The target is the Tir chaperone protein (CesT) from Pseudovibrio.

Target sequence: MSNFQTAANEFLESIDLSPMLEDDLDGELVLEINQNFSLVFGFDQTTETCVLRILFNDLPTDTRVLTELLQNSNTLDVAGYNLTFGLEVAHSSAYGEIRIPDSDIDVTHLKQVFPVFLQVSEWYAEVKAGAAPELSGQDHPKMWM

Starting minibinder: RRRRIDLVIYVPDAANGGRYRPVKRLRYDGPDPRRARVSGDVSPARRRRAALKLLSYLLRYLR

Predicted starting complex, target first:
């Protein structure tokens, strides 16, 4: 049993949801929001690393949007782990990603990452609308320190 | 104005060829958060509290 499985179930219980069976959490937990983006909390057995993603349902081709993704990649840490952005062309998706070794992960990481990814979703929506917002968690300074 | 929340939680379904299986859902059509619904394999004793807690997170951070 990976630390990911324990952390994911404790995260679900922290919001009063029933835990999932071990077989269900063998790979990942996906939260699809408004058919617009998904949070993907997964475990990569090959690297023994938890891969936490916010996955957008579009592949941007606008150079300005791509530039914003690149400029904001590697600029923020969440709970001591770096937030990066990329493209997954095979699934026509842009994504933000945080990687946490399974030996380090616990429920507090998921509780810190979840609201940050919700803020990232709003940031990305503003970027697509033509703005250049700051990607920050100033509402939650403890998460950025 | 975004007053609707539809959140679906999925897991991989190894028994069904690795396709994703929905396991829980939160629906909120506003404006009363008490009318939000959670379904799936959530314990019946927790459904109302889960709807309110999860929705408070989502409404706080999503616009």
């Amino acid at each position: 049993m990976s630390n990911f499985q324990t952390a994911a179930n404790e995260f679900l219980e922290s919001i009063d949801l029933s835990p999932m069976l071990e077989d269900d959490l063998d790979g990942e937990l996906v939260l699809e929001i408004n058919q617009n983006f998904s949070l993907v909390f997964g475990f990569d057995q090959t690297t023994e690393t938890c891969v936490l993603r916010i996955l957008f349902n579009d592949l941007p081709t606008d150079t300005r949007v791509l530039t914003e993704l690149l400029q904001n990649s590697n600029t923020l840490d969440v709970a001591g782990y770096n937030l990066t952005f990329g493209l997954e062309v095979a699934h026509s998706s842009a994504y933000g990603e945080i990687r946490i070794p399974d030996s380090d992960i616990d429920v507090t990481h998921l509780k810190q990452v979840f609201p940050v990814f919700l803020q990232v979703s709003e940031w990305y929506a503003e970027v697509k609308a033509g703005a250049a917002p700051e990607l920050s968690g100033q509402d939650h300074p403890k998460m950025w320190m | 104005r975004r007053r609707r929340i539809d959140l679906v939680i999925y897991v991989p379904d190894a028994a069904n060829g690795g396709r994703y299986r929905p396991v829980k859902r939160l629906r909120y059509d506003g404006p009363d958060p008490r009318r939000a619904r959670v379904s799936g394999d959530v314990s019946p004793a927790r459904r109302r509290r889960a709807a309110l807690k999860l929705l408070s997170y989502l409404l706080r951070y999503l616009r």

Every structure and effect on binding described here is a computed prediction, plausible but never measured.

## Variant 1: three loop positions

G17->D/V42->D/S43->P is predicted to improve binding. The binder's V42 only grazes the target's D16–S18 loop, whereas D42 hydrogen bonds to both the backbone and side chain of S18. Binder positions 17 and 43 make no lasting contact, so D42 is the likeliest contributor, although it is not tested alone. This variant becomes the current lead.

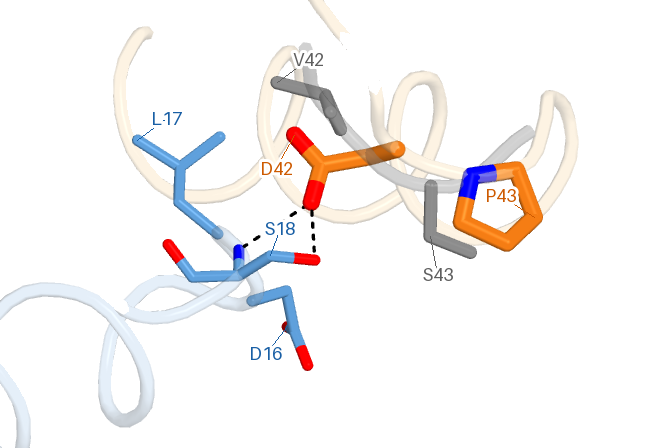
V42->D/S43->P beside target D16, L17 and S18, with old side chains gray, new ones orange and target residues blue. Dashes in these pictures mark polar contacts in a single prediction; the description keeps to bonds found in a majority of the models.

## Variant 2: positions 9, 42 and 46

With I9->L/D42->A/R46->M, the modelled interaction gets weaker. On the first strand, L9 reaches target L12 and L17 as well as L31. However, A42 loses the hydrogen bonds to target S18, and M46 in the helix loses arginine's bond to the backbone of target D16. The added nonpolar contact apparently does not compensate.

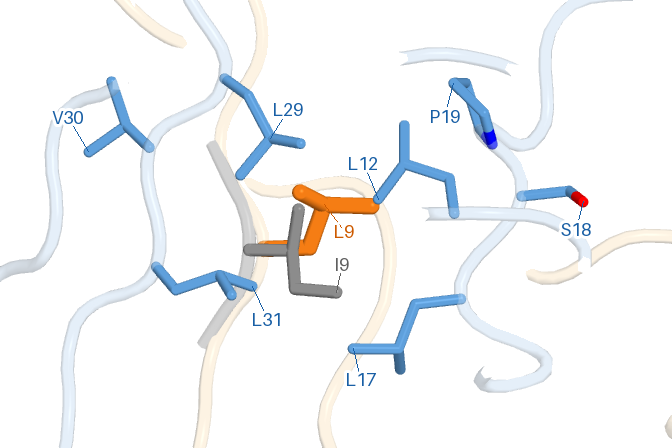
I9->L near target L12, L17, L29 and L31.

## Variant 3: two basic residues

K24->A/R35->D is predicted to stabilize the complex. On the second strand, K24 lies against target L17 and M20, while A24 merely brushes M20. Binder loop position 35 has no steady contact either way. Removing a charge from a nonpolar patch may help, but the two effects cannot be separated. Both swaps enter the current lead.

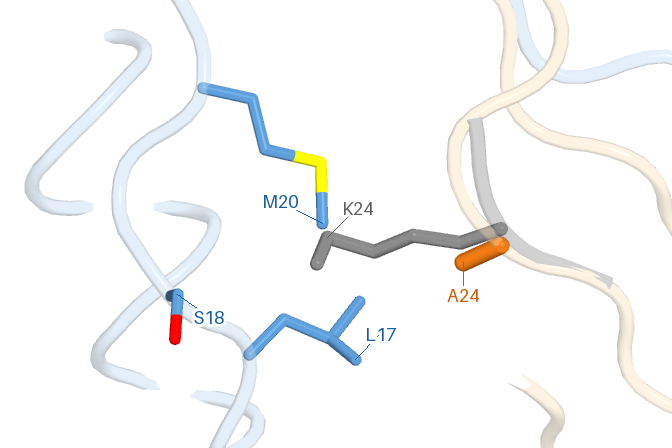
K24->A beside target L17, S18 and M20.

## Variant 4: positions 10 and 49

Y10->A/R49->L is predicted to impair binding. A10 keeps the strand's backbone pairing with target V30, but loses the ring's packing against V30 and E32 and its hydrogen bond to E32. In the helix, L49 gives up the salt bridge to target D16. Either loss could matter.

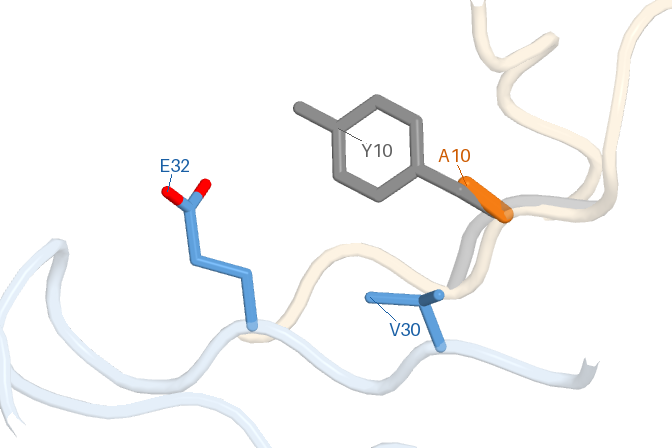
Y10->A opposite target V30 and E32.

## Variant 5: two helix positions

The modelled interaction weakens with K53->Y/R60->A. Y53 still touches target I15 and adds M143, but cannot replace lysine's salt bridge to D16. Since binder position 60 makes no steady contact, the lost charge pair is the more likely cause.

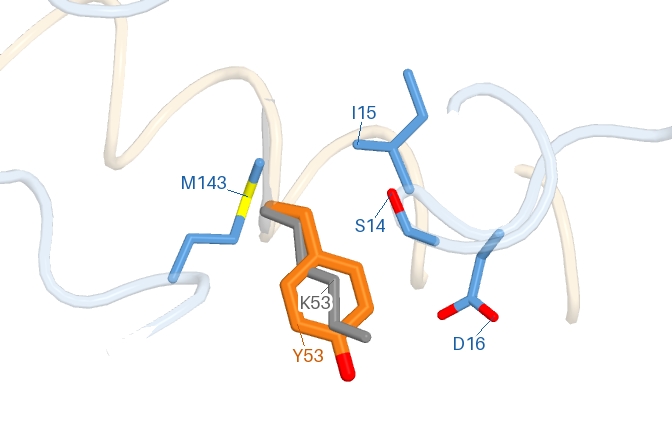
K53->Y near target I15, D16 and M143.

## Variant 6: the C-terminal end

L58->I/Y61->D/R63->K is predicted to destabilize the complex. I58 largely loses leucine's contact with target L118. D61 retains tyrosine's neighbours and hydrogen bonds to target Q119, but sets a charge beside nonpolar P115 and L118. K63 pairs with target E126 only, where arginine also engages E122. Each swap may carry a cost.

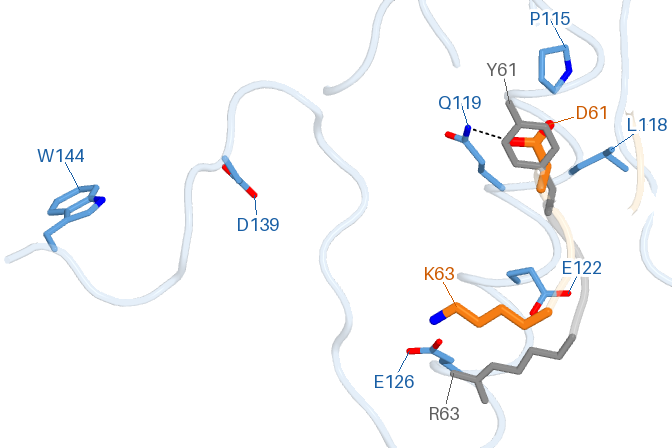
Y61->D/R63->K near target P115, L118, Q119, E122 and E126.

## Variant 7: positions 8, 46 and 62

V8->H/R46->T/L62->N makes the modelled interaction much weaker. H8 preserves the backbone pairing with target E32, but T46 loses the hydrogen bonds to the backbone of target D16 and L17. Just past the helix, L62 rests against target F37, L118 and E122, whereas N62 scarcely reaches E122. Losing both a polar anchor and hydrophobic packing plausibly explains the large effect.

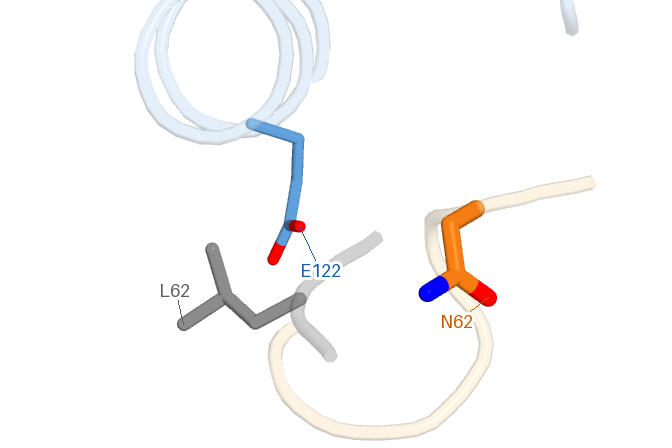
L62->N near target E122, with the old binder laid onto the new pose.

## Variant 8: one swap in each strand

D6->T/V23->A leaves predicted binding essentially unchanged. T6 keeps the backbone bonds to target N34 and adds a side-chain bond to its backbone, while A23 loses valine's contact with target M20. The effects may cancel, or both may be small. Neither swap is kept.

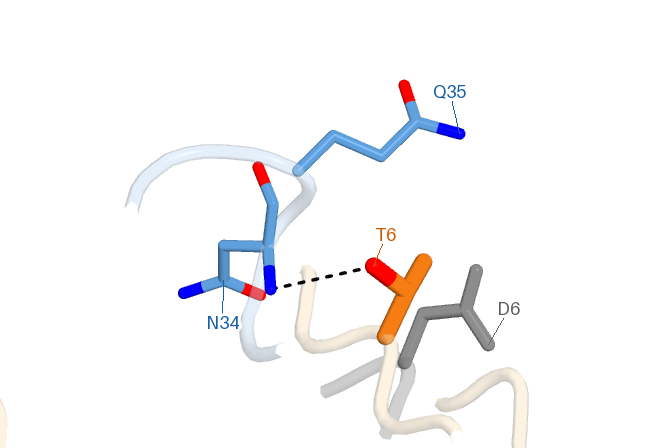
D6->T beside target N34 and Q35.

## Variant 9: position 63

R63->V alone is predicted to impair binding severely. The terminal arginine forms salt bridges with target E122 and E126, while valine offers only a backbone hydrogen bond to E122. This acidic stretch of helix appears to favor a long, positively charged partner.

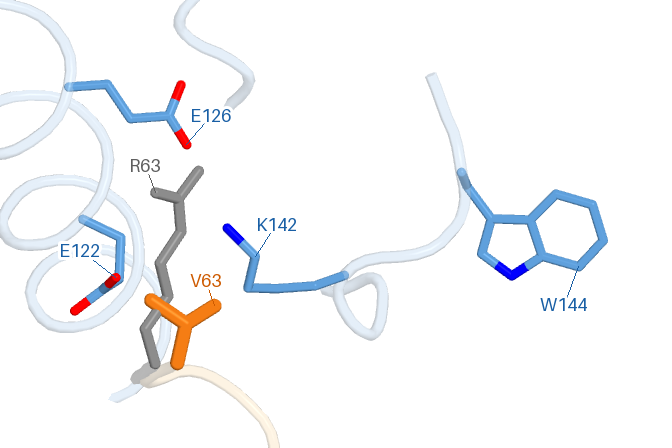
R63->V near target E122, E126, K142 and W144.

## Variant 10: position 61

Y61->R is predicted to destabilize the complex greatly. Tyrosine covers target P115, L118 and Q119, but arginine retains only L118. A broad ring probably fits this helical surface better than a charged side chain, consistent with the earlier variant carrying D61.

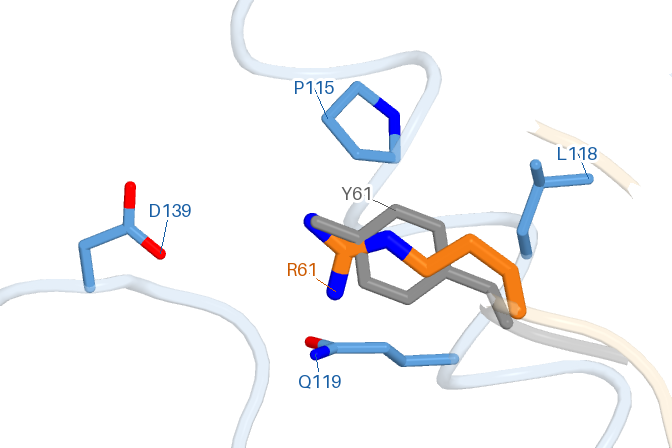
Y61->R beside target P115, L118 and Q119.

## Variant 11: three arginines

With R3->P/R49->Y/R63->P, the modelled interaction gets weaker. Binder loop position 3 has no lasting contact. Y49 still touches target D16 and P63 still touches target E122, but the salt bridges from both positions disappear. Contact alone seems a poor substitute for complementary charge.

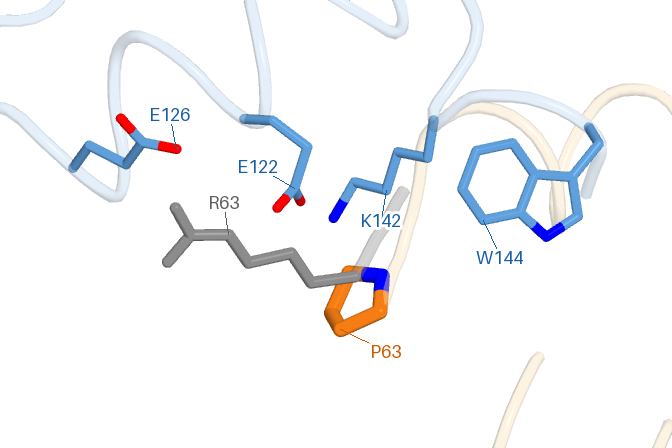
R63->P near target E122 and E126.

## Variant 12: positions 9, 23 and 63

I9->T/V23->I/R63->I is predicted to impair binding sharply. The binder cannot be placed reliably, so its new contacts are unknown. In the current lead, these positions meet target L31, M20 and the E122/E126 pair, respectively. Losing R63 is already costly alone, and a polar threonine beside L31 may add to the penalty.

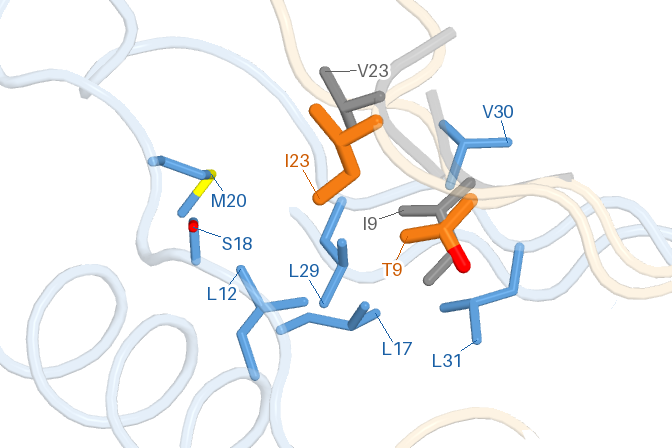
I9->T/V23->I near target L17, M20 and L31.

## Variant 13: position 53

K53->F weakens the modelled interaction. The ring contacts target I15 and W144, but the salt bridge to D16 is gone. This single swap echoes the tyrosine variant and supports the inference that charge matters more here than aromatic surface.

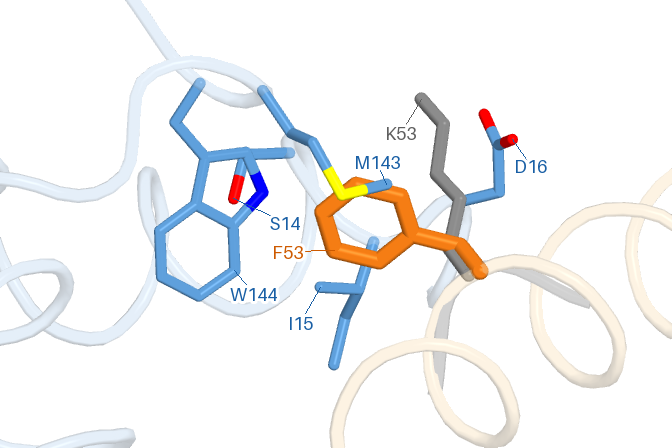
K53->F near target I15, D16 and W144.

## Variant 14: along the helix

R46->G/K53->L/L54->I is predicted to destabilize the complex. L53 meets target M143 and W144, and I54 adds target I15 and W144 to its F114 contact. Meanwhile, target D16 loses both the backbone bond from binder R46 and the salt bridge from K53, which probably outweighs the new packing.

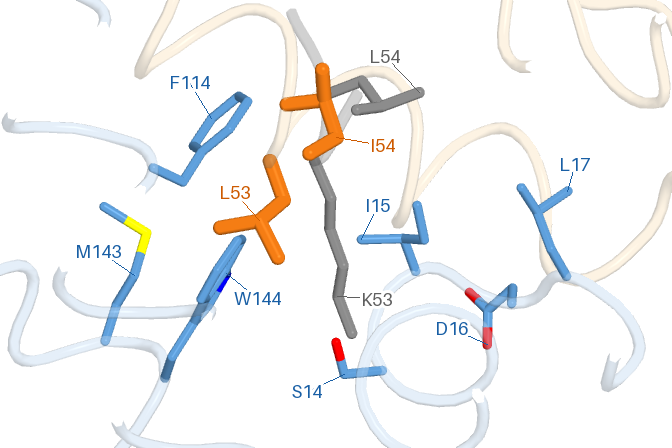
K53->L/L54->I among target I15, D16, F114, M143 and W144.

## Variant 15: positions 20, 42 and 54

The modelled interaction becomes far weaker with Y20->I/D42->A/L54->K, and no dependable binding arrangement emerges. The swaps remove side chains that hydrogen bond to target E28 and S18, and put a charge where leucine meets target F114. Any of these could contribute.

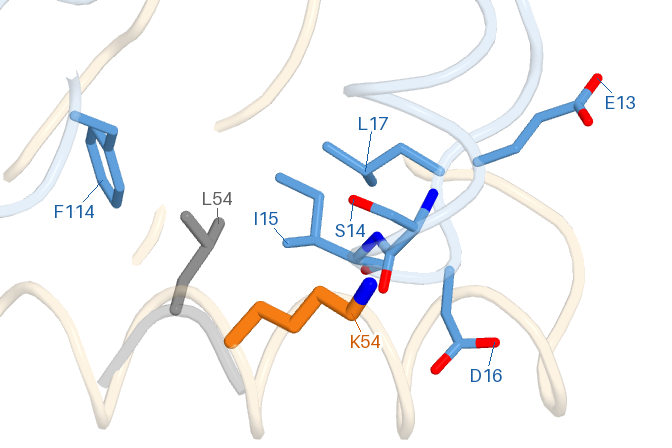
L54->K near target I15, L17 and F114, with the variant laid onto the earlier design's pose.

## Variant 16: position 24

A24->F is predicted to improve binding greatly. Alanine hardly reaches target M20, whereas phenylalanine settles against L17. Elsewhere, binder D42 gains contact with target L17, and binder Y57 with target M145. Lysine also reaches this patch, so the ring's advantage is probably that it supplies nonpolar bulk without a charge. F24 joins the current lead.

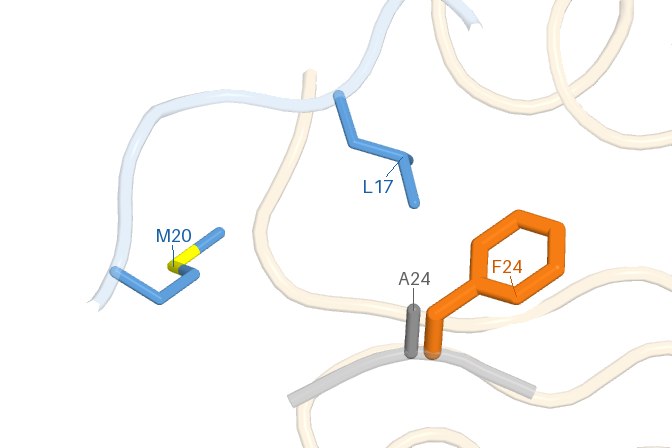
A24->F beside target L17 and M20.

## Variant 17: position 9

I9->F is predicted to impair binding. F9 touches target L12, L17 and L29 in addition to L31, while the contacts just gained by binder D42 and Y57 vanish. The contacts do not clearly explain the result. As perhaps with leucine earlier, a different shape may disturb the fit despite touching more residues.

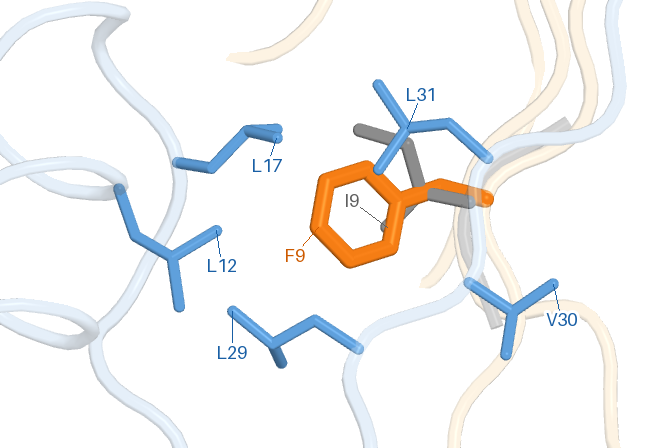
I9->F among target L12, L17, L29 and L31.

## Variant 18: position 7

L7->R is predicted to destabilize the complex severely, leaving the binder's placement uncertain. L7 lies against target I33, within the paired strand. A charged side chain is probably hard to accommodate at this nonpolar site.

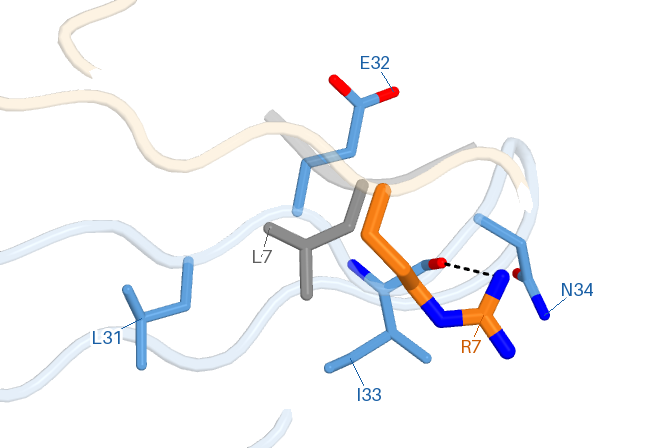
L7->R near target L31, E32, I33 and N34.

## What the target wants

The best design is variant 16, which carries G17->D/K24->F/R35->D/V42->D/S43->P and is predicted to bind far better than the start.

Final sequence: RRRRIDLVIYVPDAANDGRYRPVFRLRYDGPDPRDARVSGDDPPARRRRAALKLLSYLLRYLR

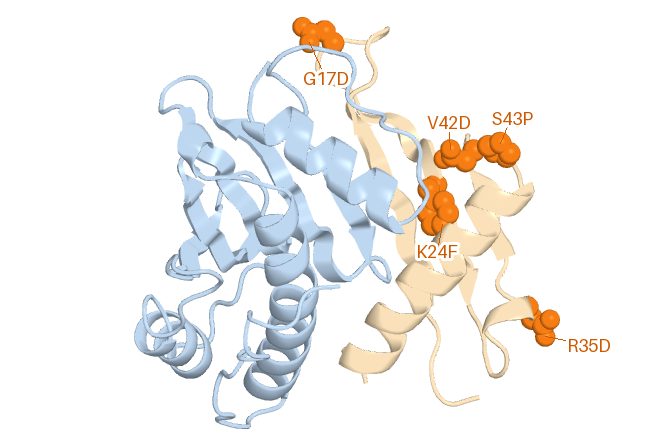
The final complex, with the target pale blue, the binder pale orange and side chains that differ from the start as orange spheres.

The predictions favor a binder strand whose positions 6, 8 and 10 pair through the backbone with target N34, E32 and V30. Its side chains appear to matter too: nonpolar L7 against target I33, isoleucine at 9 against L31, and Y10 across V30 and E32. On the second strand, a ring at 24 against target L17 gives the clearest single gain.

Around target D16–S18, the predictions favor polar partners: binder D42 for S18, and basic R46, R49 and K53 for D16. Of these, only K53 is tested alone. Toward the target's F114–E126 helix, they favor leucines at binder positions 54, 58 and 62, judging from combined swaps, and more clearly tyrosine at 61 and arginine at 63.

The changes to avoid are charges at nonpolar sites such as binder positions 7 and 61, extra bulk at 9, and hydrophobic replacements for the charged residues at 53 and 63.